# Designing a nanobody against RusA

The target is crossover junction endodeoxyribonuclease RusA from Lactococcus phage r1t.

Target sequence: MKFEFEFELDKMPTTQQQKGIKKVKGKLQFYDRRGTNNYSLKAQLMKNKPKECFEKNVPLKLSVTFFYAIKQKKRWWQWKTSRPDLDNLMKNLQDYMTKLRYYSDDSQIVWLEAKKVNDEKNRIEIEITEV

Starting nanobody, numbered sequentially: EVQLVESGGGLVQAGGSLRLFCAASGFTLRILFAAWLRQAPGKRREWVAMILEGGTTSYADSVKDRFTISRDNAKNTVSLQMNSLKPEDTAIYFCAADILDLDTGDESDIHWGQGTQVTVSS

Here is the predicted structure of the unmutated complex.
């Protein structure tokens, strides 16, 4: 079984922990801003969630391409060699996909591929395949 | 831990209306987005409607113009108004939400409800 989709984003996900401050009952409280910074990614993942959940213990291949918008046309479809780091992007994405129940356990991912590319628009392409 | 509880399901005649509710337990919460999904007998769970923190909504084509999702941030509730119901709308309806608990300050997390049955008779 193979499932693939793509979506655009206004901004690409952030991967570093960032603390926000909010006043709660007259006191300042710190909170982790990554959830609020990345809610658009999570919303798109919810909307594109496969109708069929992959069965427990089935080996999976996960392939992801992160496309970062850049104005210079000559740089489109060229490798993006600047931050954020690809491994942090994948960790963040896989955490969200597990929480959204794309599959039973991320240990099912036995084959992982990831790419980071410049493009006209911010977008992410995702493919999940039974191996 | 935050819990989501659905209510408002039941039996209704085709052409009728029903309103579902989803309540989040907790003190100081921000619901970043909320969604309704449904699962018909013998079928897979499918997305139905979504509402973002800013109020923007989106709907699956099969329910567009018949269903309305809304939220009440003061009560931490999300609702789904279902009008012009058809037998094919028969399913267990689940709410899901991405929730930030400001009392803990932890990263927001996805919570799922247990589901409420909607049955539309012809």
């Amino acid at each position: 079984m193979k499932f693939e989709f793509e979506f655009e984003l206004d901004k690409m996900p952030t991967t570093q922990q960032q603390k926000g401050i909010k006043k709660v009952k007259g006191k300042l409280q710190f909170y982790d801003r990554r959830g609020t910074n990345n809610y658009s990614l999570k919303a798109q993942l919810m909307k594109n969630k496969p109708k069929e959940c992959f069965e427990k213990n089935v080996p999976l291949k996960l392939s992801v391409t992160f496309f970062y918008a850049i104005k210079q046309k000559k740089r489109w479809w060229q490798w993006k060699t600047s931050r954020p780091d690809l491994d942090n992007l994948m960790k963040n994405l896989q955490d969200y996909m597990t929480k959204l129940r794309y599959y039973s356990d991320d240990s099912q991912i036995v084959w992982l591929e990831a790419k980071k590319v410049n493009d006209e628009k911010n977008r992410i392409e995702i493919e999940i395949t039974e191996v | 831990e935050v819990q989501l509880v659905e209510s408002g399901g039941g039996l209704v005649q085709a052409g009728g209306s029903l309103r579902l509710f989803c309540a989040a337990s907790g003190f100081t919460l921000r619901i970043l987005f909320a969604a309704w999904l449904r699962q018909a007998p013998g079928k897979r769970r499918e997305w139905v409607a979504m509402i973002l923190e800013g109020g923007t909504t989106s709907y699956a084509d099969s329910v567009k113009d018949r269903f309305t999702i809304s939220r009440d941030n003061a009560k931490n509730t999300v609702s789904l108004q279902m009008n012009s119901l058809k037998p094919e709308d028969t399913a267990i309806y689940f709410c899901a939400a991405d929730i930030l608990d400001l009392d803990t300050g932890d990263e927001s997390d996805i919570h799922w409800g247990q589901g409420t049955q909607v049955t539309v008779s012809s």

Every structure and outcome here is computed rather than measured.

## L to I at position 32, F to I at 33, A to Y at 35, S to Y at 58

Problem: Do these CDR1 and CDR2 changes improve the template, the best design so far?

Solution: They are predicted to be neutral, so the starting template stays. In a shifted pose, binder I32 loses target T36, and I33 trades target A43 and M46 for Y39. The new tyrosines at 35 and 58 cover M46 and A43, respectively, perhaps compensating.

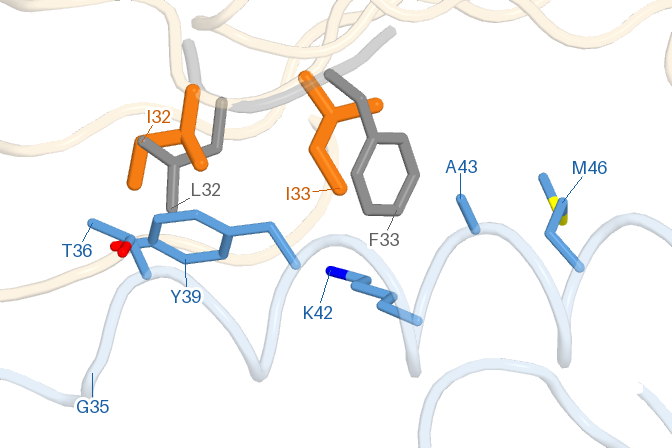
F to I at position 33 and L to I at 32 (old gray, new orange), with target Y39, K42 and M46 (blue). In every panel, a dashed line is a polar contact in that particular model; a bond that most other predictions lack is treated as absent in the text.

## L to I at position 32, G to K at 54, L to I at 100, L to E at 102

Problem: What comes of changing all three CDRs?

Solution: The mutant ranks lower and is dropped. The template's leucines touch target K22, Y31, T36 and Y39. That packing may suffer, but no reliable pose shows what replaces it.

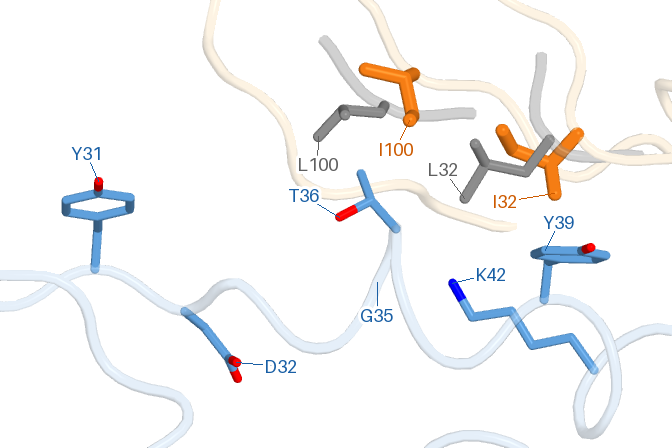
L to I at positions 32 and 100, with target Y31, T36 and Y39.

## M to K at position 50, E to Y at 107

Problem: How do a CDR2 lysine and a CDR3 tyrosine fare?

Solution: They are expected to hurt, and the template stays. Binder M50 lies against target A43, M46 and K47, where lysine might be repelled. Tyrosine cannot reproduce binder E107's salt bridge to target R34. Either could matter, though the new pose is uncertain.

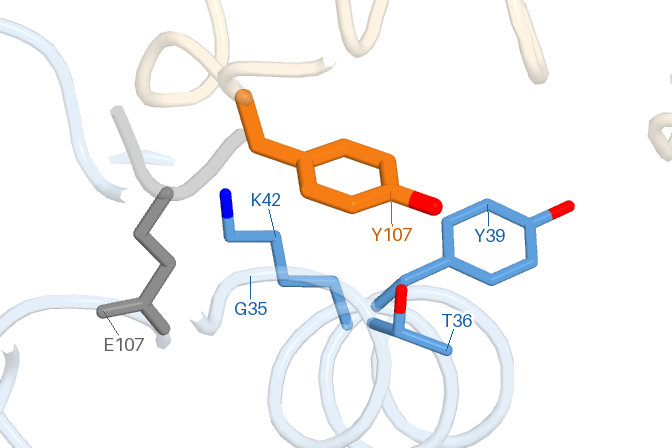
E to Y at position 107, with target T36, Y39 and K42.

## T to I at position 28, D to H at 106

Problem: Does this CDR1 and CDR3 pair matter?

Solution: It ranks about level and is not kept. The original residues only graze target V24 and D32, respectively, so there may be little to lose. The mutant cannot be placed reliably.

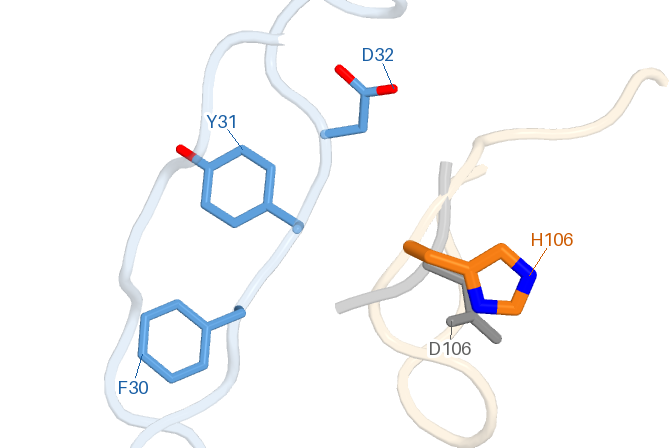
D to H at position 106, with target F30, Y31 and D32.

## S to E at position 58, D to E at 106

Problem: What do glutamates in CDR2 and CDR3 do?

Solution: They are predicted to be deleterious and are discarded. Binder S58 and D106 scarcely reach target K47 and D32, and the new pose is uncertain, so the contacts leave this result unexplained.

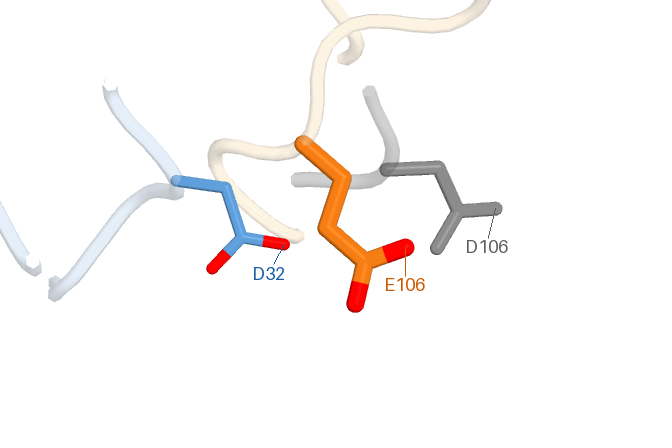
D to E at position 106, with target D32.

## L to K at position 102, I to V at 110

Problem: What happens when two hydrophobic CDR3 residues change?

Solution: The mutant ranks lower, leaving the template in place. Binder L102 rests against target K22 and Y31, and binder I110 against target K99 and L100. Lysine may repel K22 and the smaller valine may pack less fully, but no dependable pose confirms either.

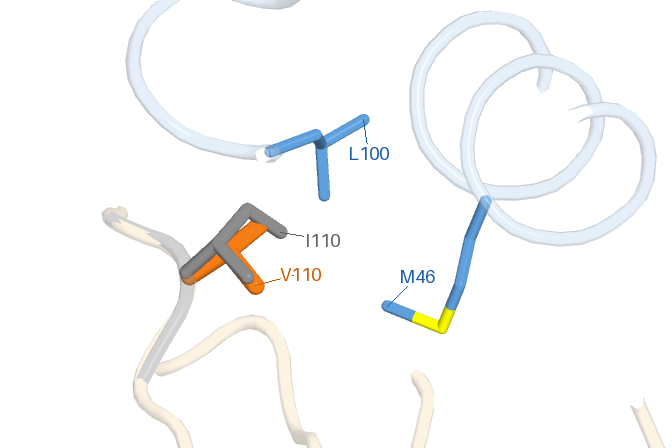
I to V at position 110, with target M46 and L100.

## R to T at position 30, D to K at 98

Problem: What if CDR1 loses a charge and CDR3 reverses one?

Solution: This is expected to hurt and is not adopted. Removing binder R30 could ease repulsion from target K22, but replacing D98 sacrifices a salt bridge to target K42. The reversal is the likelier cost, although the mutant's placement is unclear.

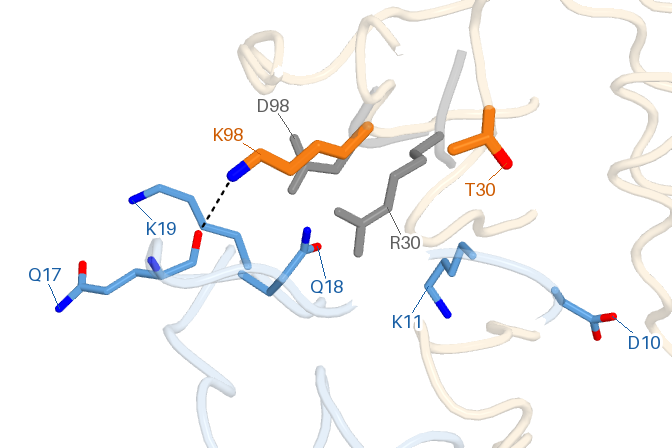
D to K at position 98 and R to T at 30, with target D10, Q17 and K19.

## G to D at position 105, E to D at 107

Problem: How do two new CDR3 aspartates fare?

Solution: The mutant ranks higher and becomes the template. Position 105 exchanges a backbone hydrogen bond with target D32 for one with K22. The shorter acid at 107 gives up its salt bridge to target R34 and hydrogen bond to Y96, instead touching G35 and bonding to its backbone. It may fit this target loop more closely, but neither change is tested alone.

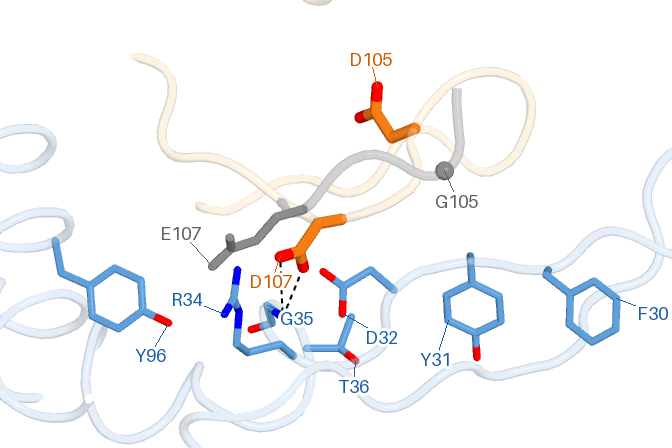
E to D at position 107 and G to D at 105, with target D32, R34 and G35.

## L to R at position 102, T to S at 104

Problem: Does a more polar CDR3 make a difference?

Solution: The pair is predicted to be neutral, and the template stays. Position 102 loses its backbone hydrogen bond to target K22, while binder S104 gains a hydrogen bond to target K23, plausibly an even trade.

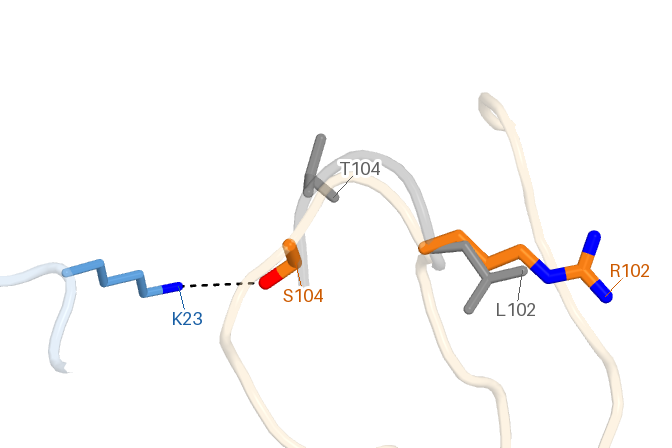
L to R at position 102 and T to S at 104, with target K23.

## F to I at position 33, D to Q at 105

Problem: What follows from removing a CDR1 ring and a CDR3 charge?

Solution: The mutant ranks lower and is set aside. Binder F33 covers target K42, A43 and M46, while D105 has a backbone hydrogen bond with target K22. Isoleucine may cover the helix less well, but the pose is uncertain, and I33 also appears in an earlier neutral mutant.

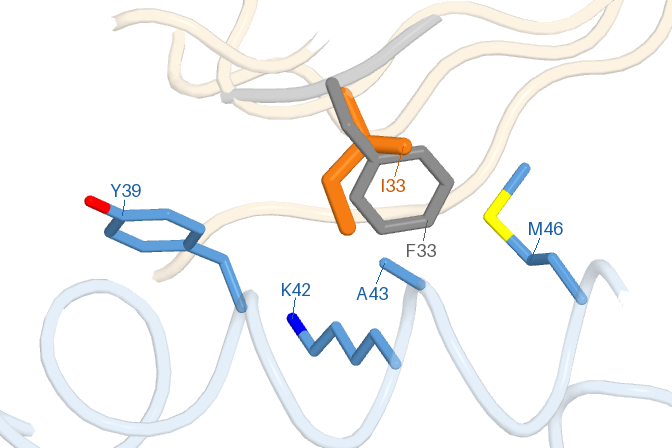
F to I at position 33, with target K42, A43 and M46.

## L to F at position 52, D to P at 101

Problem: What do a CDR2 phenylalanine and a CDR3 proline bring?

Solution: They are predicted to be beneficial, and both enter the template. Binder F52 settles against target A43, which leucine only brushed. Binder P101 gains a backbone hydrogen bond to target K22 as neighboring L102 loses one. The ring may fill space beside the helix and proline may stiffen the loop, though their contributions cannot be separated.

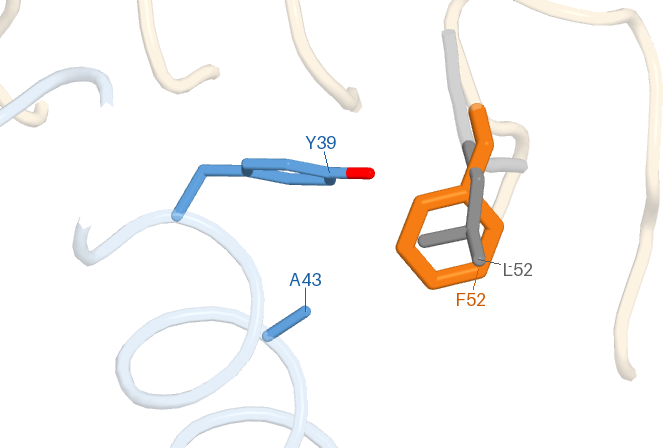
L to F at position 52, with target Y39 and A43.

## F to E at position 33, F to L at 52, D to W at 103 and 109

Problem: What if aromatic bulk moves from CDR1 and CDR2 to CDR3?

Solution: The mutant ranks about the same and is not kept. It adopts a different pose, with binder E33 forming a salt bridge to target K42 and L52 touching target T36 and Y39. Binder W103 makes a backbone hydrogen bond with target K25, while position 109 trades its salt bridge to target K99 for packing against R101. Gains and losses appear to cancel.

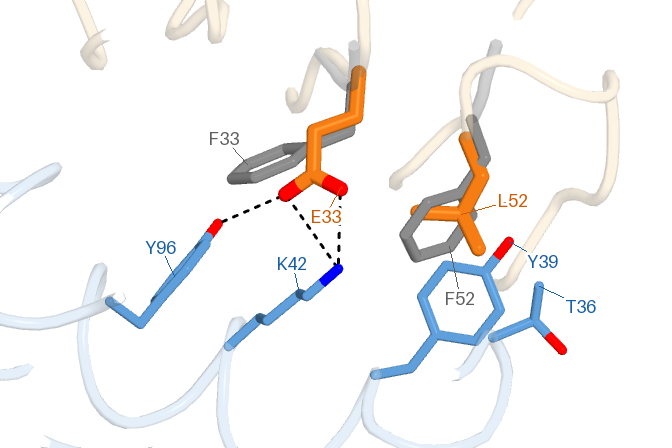
F to E at position 33 and F to L at 52, with target Y39, K42 and Y96.

## A to L at position 35, S to W at 58

Problem: How do larger side chains fare in CDR1 and CDR2?

Solution: They are expected to hurt, so the template stays. Binder L35 reaches target M46, but binder L37 and M50 lose it, suggesting crowding. Binder W58 lies against target Q44 and K47 in place of serine's hydrogen bond to K47. New packing can come at the expense of existing contacts.

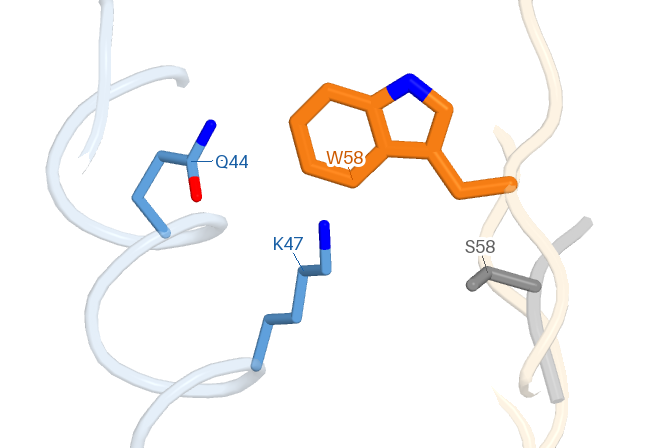
S to W at position 58, with target Q44 and K47.

## D to G at position 105, D to S at 107

Problem: What happens without these CDR3 acids?

Solution: The effect is predicted to be neutral, and the template keeps both. Glycine restores the backbone hydrogen bond with target D32. Serine loses the bonds to target R34, G35 and T36 but bonds to D32 without repelling it, which may compensate. Neither charge seems essential in this setting.

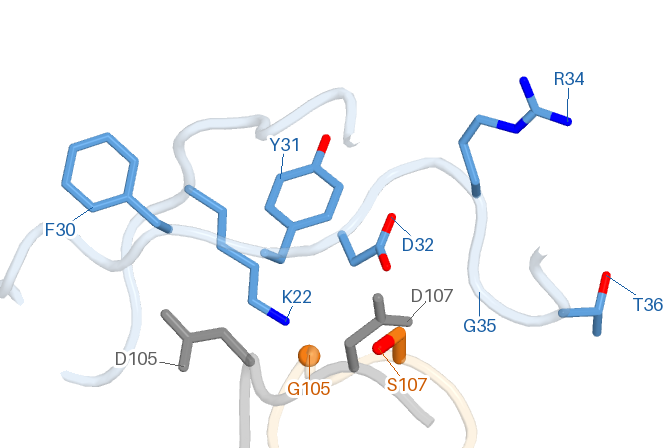
D to S at position 107 and D to G at 105, with target D32, R34 and T36.

## S to D at position 58, L to I at 100, D to Y at 103, D to S at 106

Problem: How does a CDR2 acid combine with a less acidic CDR3?

Solution: The combination is expected to help and becomes the template. Binder D58 turns a hydrogen bond with target K47 into a salt bridge. As the pose shifts, position 100 moves from target K22 and Y31 to D32 and R34, binder Y103 meets target Q29, and the backbone hydrogen bond at 106 switches from target K22 to K19. Binder R30 also gains a salt bridge to target D32. Better charge pairing may contribute, but no single change can take the credit.

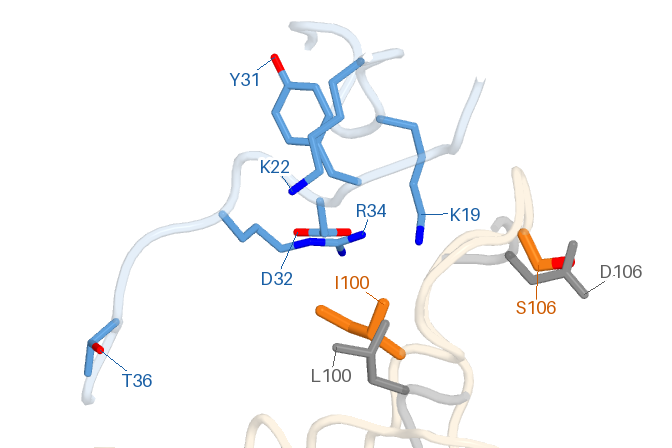
L to I at position 100 and D to S at 106, with target K19, D32 and R34.

## F to S at position 52, D to Y at 58, I to Y at 100, D to Q at 107

Problem: What comes of redistributing bulk and removing acids in CDR2 and CDR3?

Solution: The mutant ranks far lower and is discarded. Its pose is unresolved, but uncharged residues at 58 and 107 cannot keep the salt bridges to target K47 and R34. Serine probably forfeits binder F52's packing against target N38, Y39 and A43, while tyrosine at 100 may crowd target D32 and R34.

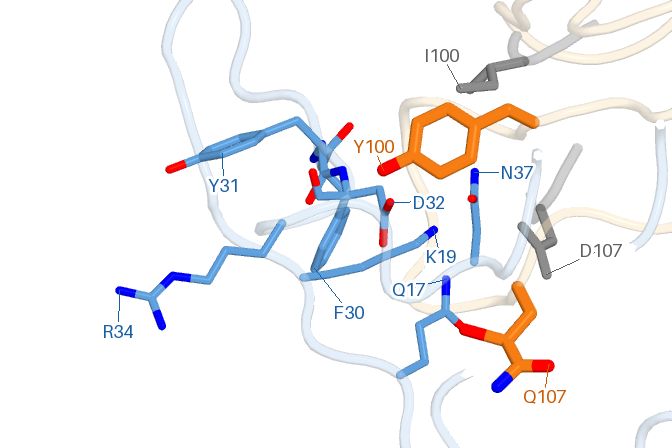
I to Y at position 100 and D to Q at 107, with target Y31, D32 and R34.

## Y to H at position 103, S to Y at 108

Problem: Does it matter where CDR3 carries its tyrosine?

Solution: This move is predicted to be strongly deleterious, and the template stays. Binder Y103 touches target Q29, and S108 hydrogen-bonds to target R34 and K42. A large ring may not fit serine's niche, but there is no trustworthy pose, and histidine may share the blame.

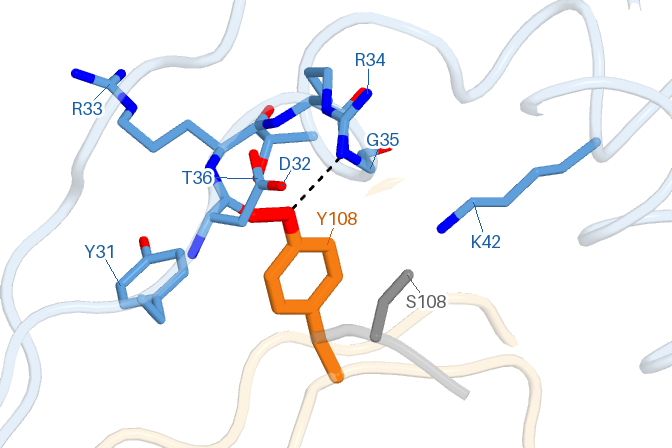
S to Y at position 108, with target D32, R34 and K42.

## The final design and what the target wants

The best design is the template completed by the changes at 58, 100, 103 and 106. It also carries F52, P101, D105 and D107. It ranks far higher than the start, and its interface is predicted with moderate confidence.

Final sequence: EVQLVESGGGLVQAGGSLRLFCAASGFTLRILFAAWLRQAPGKRREWVAMIFEGGTTDYADSVKDRFTISRDNAKNTVSLQMNSLKPEDTAIYFCAADIIPLYTDSDSDIHWGQGTQVTVSS

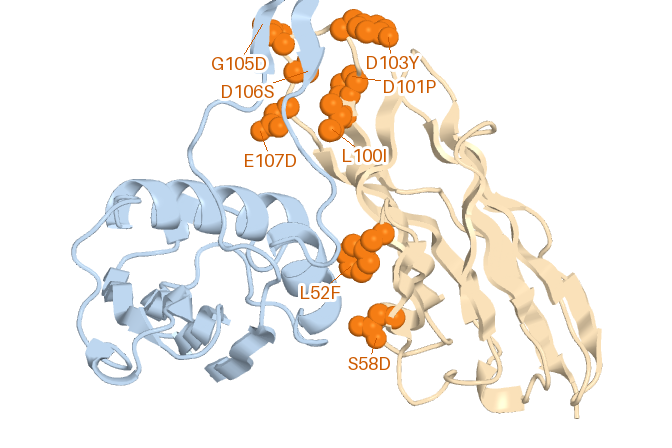
The final complex, with the target pale blue, the binder pale orange and changed side chains as orange spheres.

Against the target helix bearing K42, A43, M46 and K47, the predictions favor a hydrophobic surface. Binder F33, M50, F52 and I110 supply it, together with framework L37, W47 and W112.

Around that patch they favor complementary charges. Binder D98, D58, E46 and D107 pair with target K42, K47, K51 and R34, respectively, while binder R30 meets target D32. Charge alone is no guarantee, since glutamate at 58 appears in a lower-ranked mutant.

In CDR3, the favored design packs I100 and Y103 against the target, makes backbone hydrogen bonds to target K19 from positions 101, 104 and 106, and keeps a small polar residue at 108.

The predictions argue against lysine at binder position 50 or 98, enlarging 35 and 58 to leucine and tryptophan, removing the ring at 52 along with the acids at 58 and 107, and placing a bulky ring at 108. Because every mutant combines changes, these preferences remain inferences.